# Designing a minibinder against a cupin domain

The target is a cupin domain-containing protein from Comamonadaceae.

Target sequence: METLPTFDEFRTQALARGADEVLERVWAPGTVLELHTHPFDADALVVQGEMWLGEDGRERRLLAGDTFQLPAGKPHTERYGAEGATYWVARRNV

Starting binder sequence: PDYRRAIREALAELRRVLRESGDPLAARQYEDLIAWAERALETLPGSDFSDEQIRQIYEPILDDTEYALRQAREKLARARAAQ

All structures and binding outcomes here come from prediction, and none has been measured.

## The end of helix 3

The first mutant changes binder Glu74 to Lys, and its engagement with the target likely remains steady. Glu74, on helix 3, forms a hydrogen bond with Asn93 near the target's C-terminus, whereas lysine finds no lasting partner. Since both the bond and the negative charge can go without evident cost, this contact appears dispensable. The starting design remains the current lead.

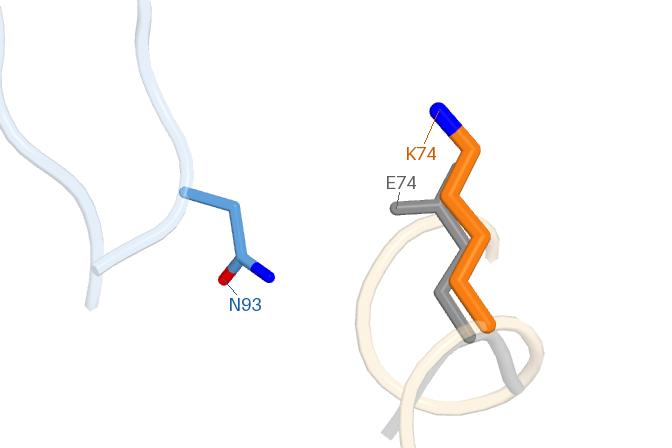
Binder Glu74 to Lys beside target Asn93, with the old side chain in gray, the new one in orange and target residues in blue. Throughout, dashed lines are the polar contacts of just the one model drawn; the text counts only contacts that most of the models share.

With Lys75 to Ile in place, the target is predicted to be engaged about as well as by the current lead. Lys75 only grazes target Asn93 and Val94, and isoleucine makes no persistent contact. Farther away, binder Gln56 gains a hydrogen bond to the backbone of target Ala28, with no net benefit. The mutation is not kept.

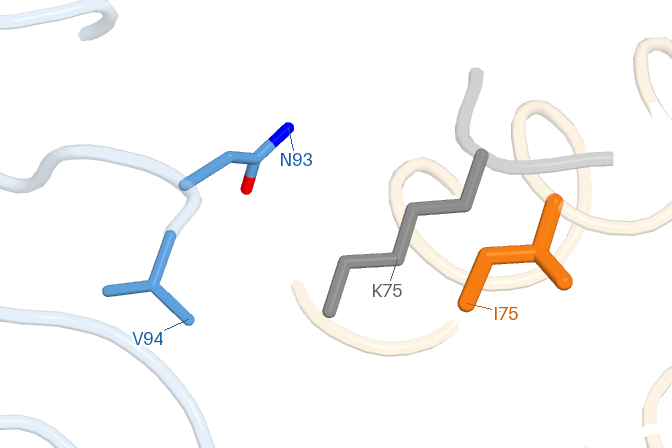
Binder Lys75 to Ile, with target Asn93 and Val94.

With Lys75 to Arg, the modelled binder holds the target about as firmly. Arginine preserves the positive charge and brushes target Pro39 and Val94. A hydrophobic residue and a second basic one have both made little difference, suggesting that position 75 is peripheral. Lysine stays.

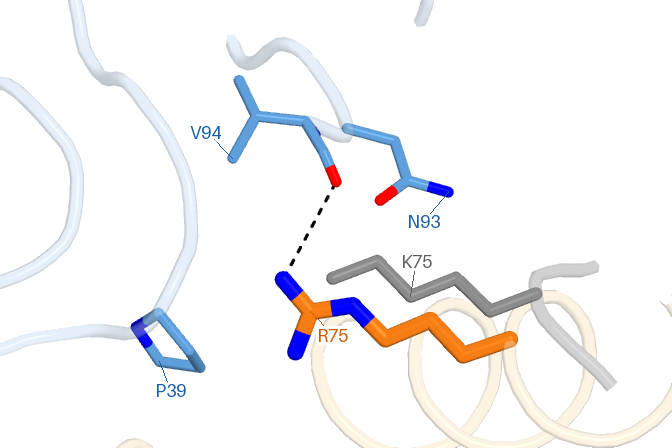
Binder Lys75 to Arg, with target Pro39, Asn93 and Val94.

## Around the target's Pro39 loop

Following Gln71 to His, the complex is predicted to be less stable. Gln71, on helix 3, links two target loops: it hydrogen-bonds to the backbone of Pro39, and it both rests against Asn93 and hydrogen-bonds to it. The histidine mutant cannot be placed reliably on the target, so its contacts are unknown. A rigid ring plausibly cannot reproduce the reach and geometry of the flexible amide, and Gln71 is retained.

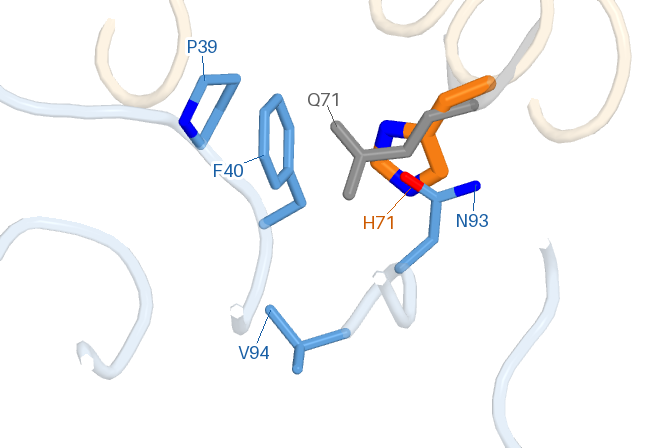
Binder Gln71 to His, with target Pro39, Phe40, Asn93 and Val94.

If you change Gln29 to Arg, predicted binding goes up. Gln29, on helix 2, only skims target Pro39, while arginine lies against it. Although arginine is charged at its tip, its stem is a run of methylene groups that suits a nonpolar proline ring. Binder Asp64 also gains a hydrogen bond to target His38, so the benefit may reflect better seating of this whole loop. The mutant becomes the current lead, and Arg29 is carried forward.

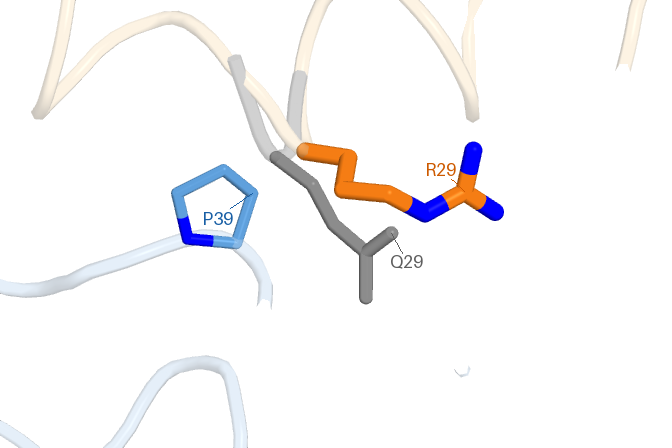
Binder Gln29 to Arg, with target Pro39.

In a word, the prediction for Gln71 to Arg is worse. Arginine stays against target Asn93 and forms a salt bridge with target Asp20, but it gives up the hydrogen bond to the Pro39 backbone. Binder Glu74 also loses its bond to Asn93. The new charge pair apparently does not repay what glutamine provides, and the mutation is dropped.

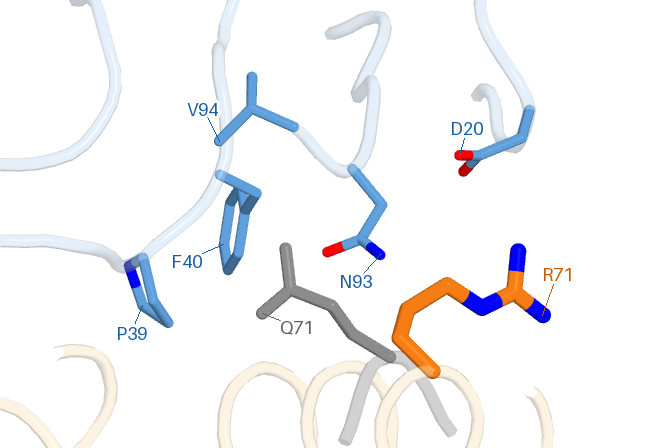
Binder Gln71 to Arg, with target Asp20, Pro39, Phe40, Asn93 and Val94.

The Ala68 to Met mutant's engagement with the target likely weakens. Ala68, on helix 3, makes only glancing contact with target Pro39, and methionine presses against both Pro39 and Phe40. Yet binder Gln71 loses its bond to the Pro39 backbone, Glu74 loses its bond to target Asn93, and Asp32 no longer nestles against target Thr37. The added bulk seems to push the surrounding interface out of register, so alanine stays.

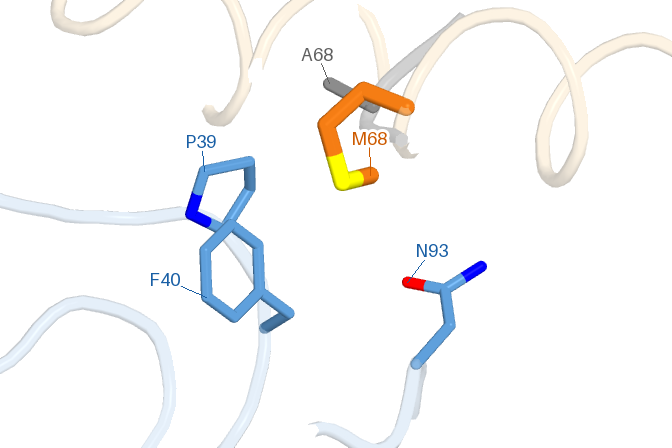
Binder Ala68 to Met, with target Pro39, Phe40 and Asn93.

With Gln71 to Leu in place, the target is predicted to be engaged far more weakly than by the current lead. The model yields no trustworthy arrangement of the complex. Leucine is close to glutamine in size, but its side chain cannot hydrogen-bond to the target's Pro39 backbone. Covering a polar backbone group without giving it a partner is generally costly, which may explain the severity. The current lead stands.

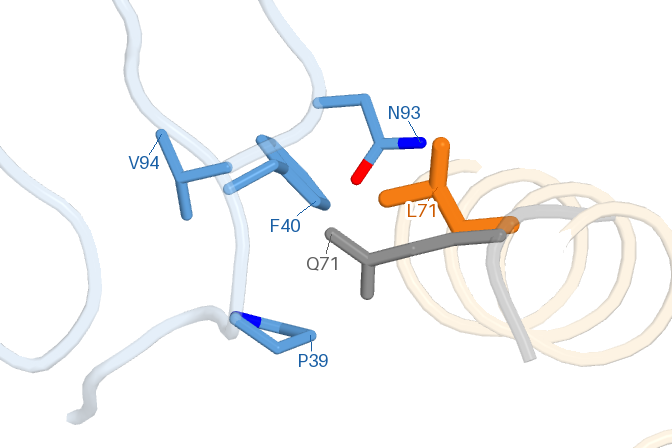
Binder Gln71 to Leu, with target Pro39, Phe40, Asn93 and Val94.

## Contacts at target Ala28, Asn93 and Thr37

With Gln56 to Ile, the modelled binder holds the target less firmly. Both side chains sit against target Ala28 from helix 3, so the contacts do not explain the loss. One possibility is that glutamine's ability to bond to the nearby backbone, seen in the Ile75 mutant, is useful. Gln56 is kept.

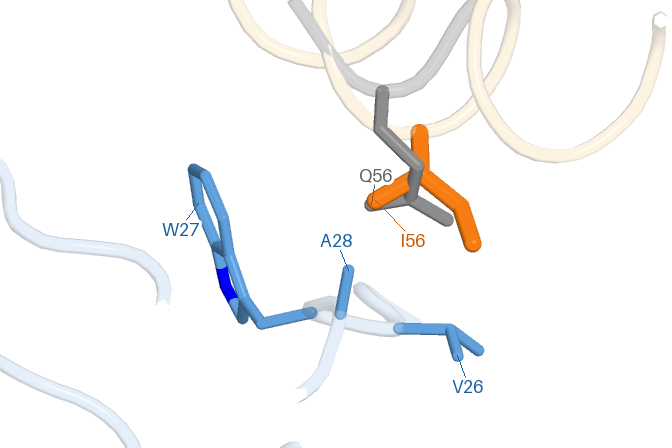
Binder Gln56 to Ile, with target Val26, Trp27 and Ala28.

Following Gln71 to Thr, the computed complex is less stable. Threonine touches target Asn93 and hydrogen-bonds to it, but this shorter residue makes no bond to the Pro39 backbone. Histidine, arginine, leucine and threonine all fall short of glutamine, and none is seen to preserve that bond. Polarity alone therefore seems insufficient without the right length and shape. Glutamine remains.

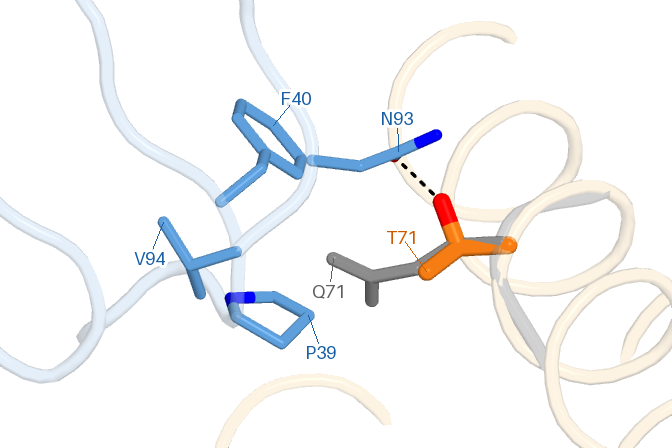
Binder Gln71 to Thr, with target Pro39, Phe40, Asn93 and Val94.

If you change Asp32 to Glu, predicted binding goes down. Asp32, on helix 2, both hydrogen-bonds to target Thr37 and fits closely against it. Glutamate keeps the bond but loses the close fit. The charge is unchanged, so the extra methylene group is the likely problem, and the mutation is set aside.

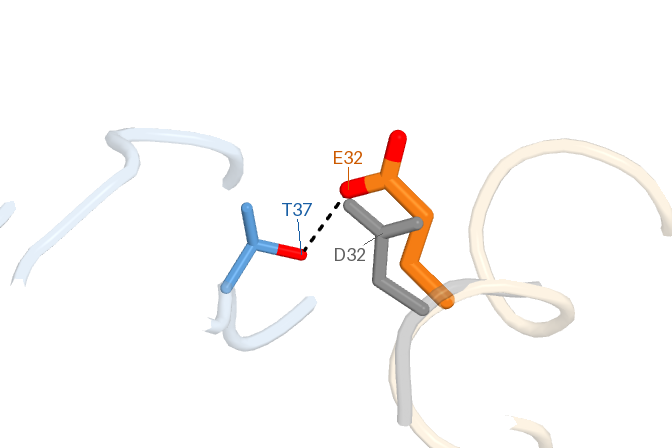
Binder Asp32 to Glu, with target Thr37.

## The target's arginines and the surrounding surface

Put in a word, the prediction for Asp63 to Ser is better. Asp63, on helix 3, forms a salt bridge with target Arg25 in the starting design, but in the current lead it is only loosely in touch with target Leu23, Arg25 and Arg91. Serine makes a hydrogen bond to Arg91. A poorly paired carboxylate can be costly to strip of water, so a small, well-placed hydroxyl may serve better even beside positive charges. Ser63 joins Arg29 in the current lead.

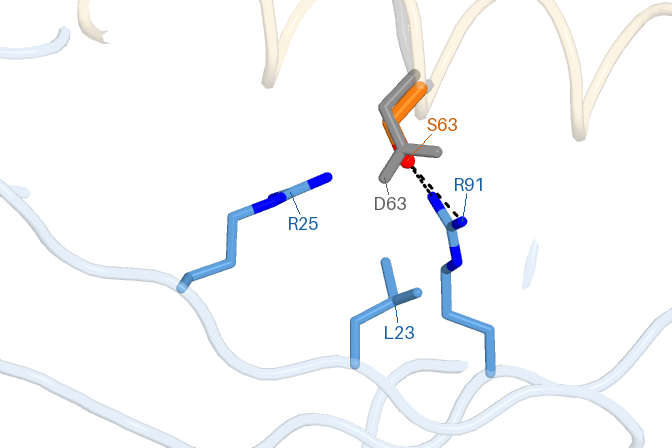
Binder Asp63 to Ser, with target Leu23, Arg25 and Arg91.

The Ala40 to Ser mutant's engagement with the target likely fades. Neither residue makes sustained contact with the target from this helix 2 position. Nevertheless, binder Asp32 loses its close fit with target Thr37, and binder Trp36 comes away from target His36. Serine favors helices less than alanine does, so it may unsettle the helix that presents these side chains. Ala40 stays.

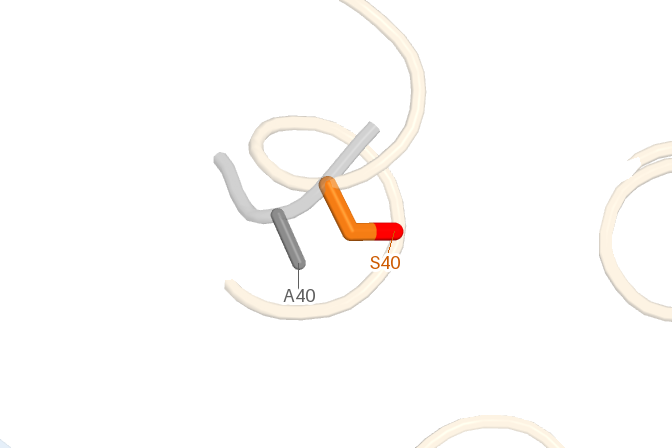
Binder Ala40 to Ser, with no target residue near enough to be drawn.

With Ala68 to Phe in place, the target is expected to be engaged far less well than by the current lead. Alanine sits just within reach of target Pro39, whereas the phenylalanine mutant has no dependable bound model. Together with the methionine result, this suggests a tight space in which a bulky, rigid ring is even harder to accommodate than a flexible chain. The mutation is discarded.

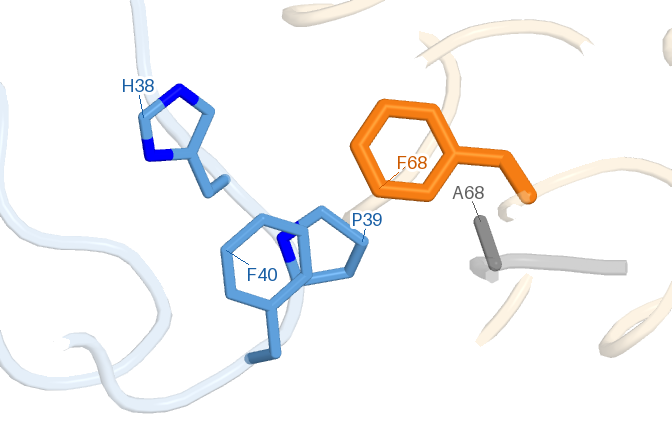
Binder Ala68 to Phe, with target His38, Pro39 and Phe40.

With Pro60 to Glu, the modelled binder holds the target much more firmly. Pro60 lies against target Arg25 and Trp27. Glutamate keeps the tryptophan contact and forms salt bridges with Arg25 and Arg91, while binder Asp64 gives up its own bridge to Arg25.

The effects extend beyond this site. Binder Arg39 gains a salt bridge with target Glu34, binder Phe49 meets target Val32, and binder Glu52 meets target Ala28. Proline lacks the backbone NH that a regular helix needs, so replacing it may relax helix 3 as well as supply a complementary charge. This mutant cannot separate the two effects. Glu60 joins Arg29 and Ser63 in the current lead.

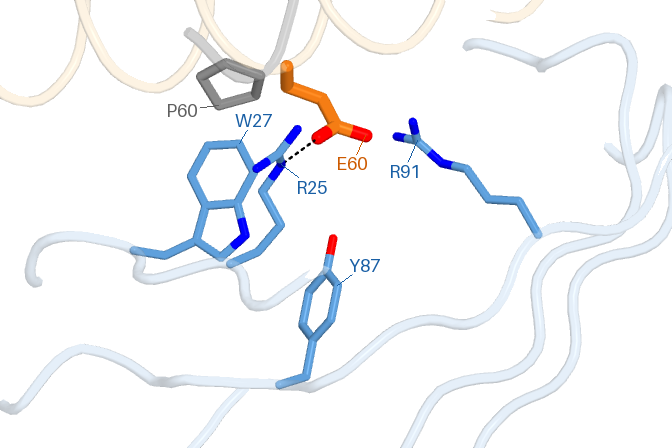
Binder Pro60 to Glu, with target Arg25, Trp27, Tyr87 and Arg91.

Following Glu59 to Leu, the complex is predicted to be about equally stable. Either side chain makes only marginal contact with target Arg25, and the loss of the contact between binder Glu52 and target Ala28 has no clear cost. Adjacent residues in a helix point about 100 degrees apart, which may be why an acid seems useful at position 60 but optional at 59. The mutation is not adopted.

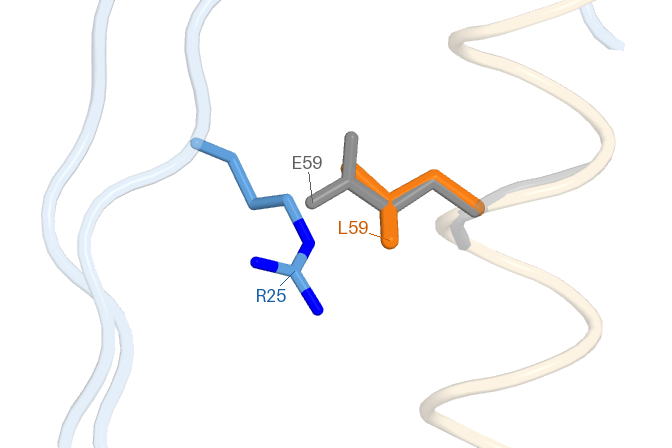
Binder Glu59 to Leu, with target Arg25.

If you change Tyr67 to Phe, predicted binding stays about where it is. Tyr67, on helix 3, lies among target Asp20, Glu21, Phe40, Arg91 and Asn93, and hydrogen-bonds to Asp20 and the Asn93 backbone. Phenylalanine loses those bonds, and binder Gln71 loses its bond to Asn93, but the ring keeps its neighbors and also meets target Arg92. The ring thus appears to matter more than the hydroxyl. With no clear gain, Tyr67 remains.

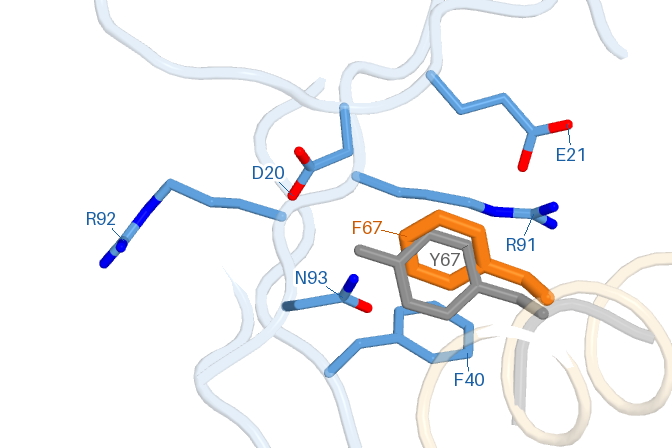
Binder Tyr67 to Phe, with target Asp20, Glu21, Phe40, Arg91, Arg92 and Asn93.

## The assembled interface

The best design combines Gln29 to Arg, Asp63 to Ser and Pro60 to Glu. It is predicted to bind far better than the starting design, and its interface is modelled with confidence.

Final binder sequence: PDYRRAIREALAELRRVLRESGDPLAARRYEDLIAWAERALETLPGSDFSDEQIRQIYEEILSDTEYALRQAREKLARARAAQ

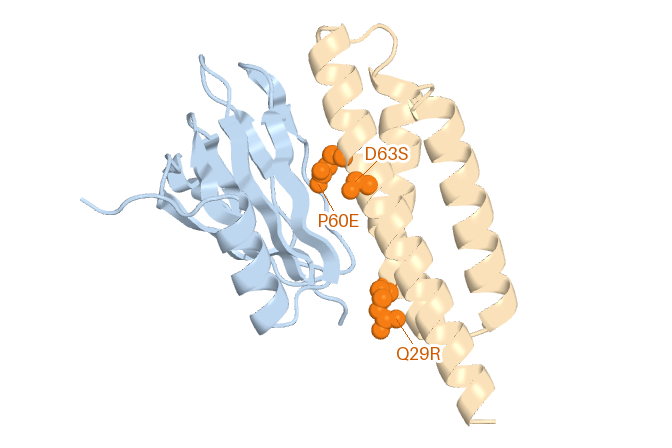
The whole final complex, with the target in pale blue, the binder in pale orange and the side chains that differ from the start as orange spheres.

At the target's Arg25 and Arg91, the predictions favor glutamate at binder position 60, where it reaches both arginines and lies against Trp27, and a small hydroxyl at 63. Binder Asp64 also pairs with Arg91. Farther along helix 3, they favor an aromatic ring at 67, either tyrosine or phenylalanine, and glutamine at 71 to bond with the target's Pro39 backbone. Glutamine is also preferred to isoleucine at 56, where it bonds to the backbone of target Val26 and Ala28 in the final model.

On helix 2, the predictions favor a long side chain such as arginine at 29, which joins binder Tyr30 and Leu33 against target Pro39. They also favor the short acid aspartate at 32 for target Thr37, and alanine at 40, probably to support the helix. Binder positions 59, 74 and 75 tolerate the substitutions tried.

The predictions argue against proline at binder position 60, bulky residues at 68 and replacing Gln71. In particular, they disfavor new contacts that come at the expense of the existing fit around the target's Pro39 loop.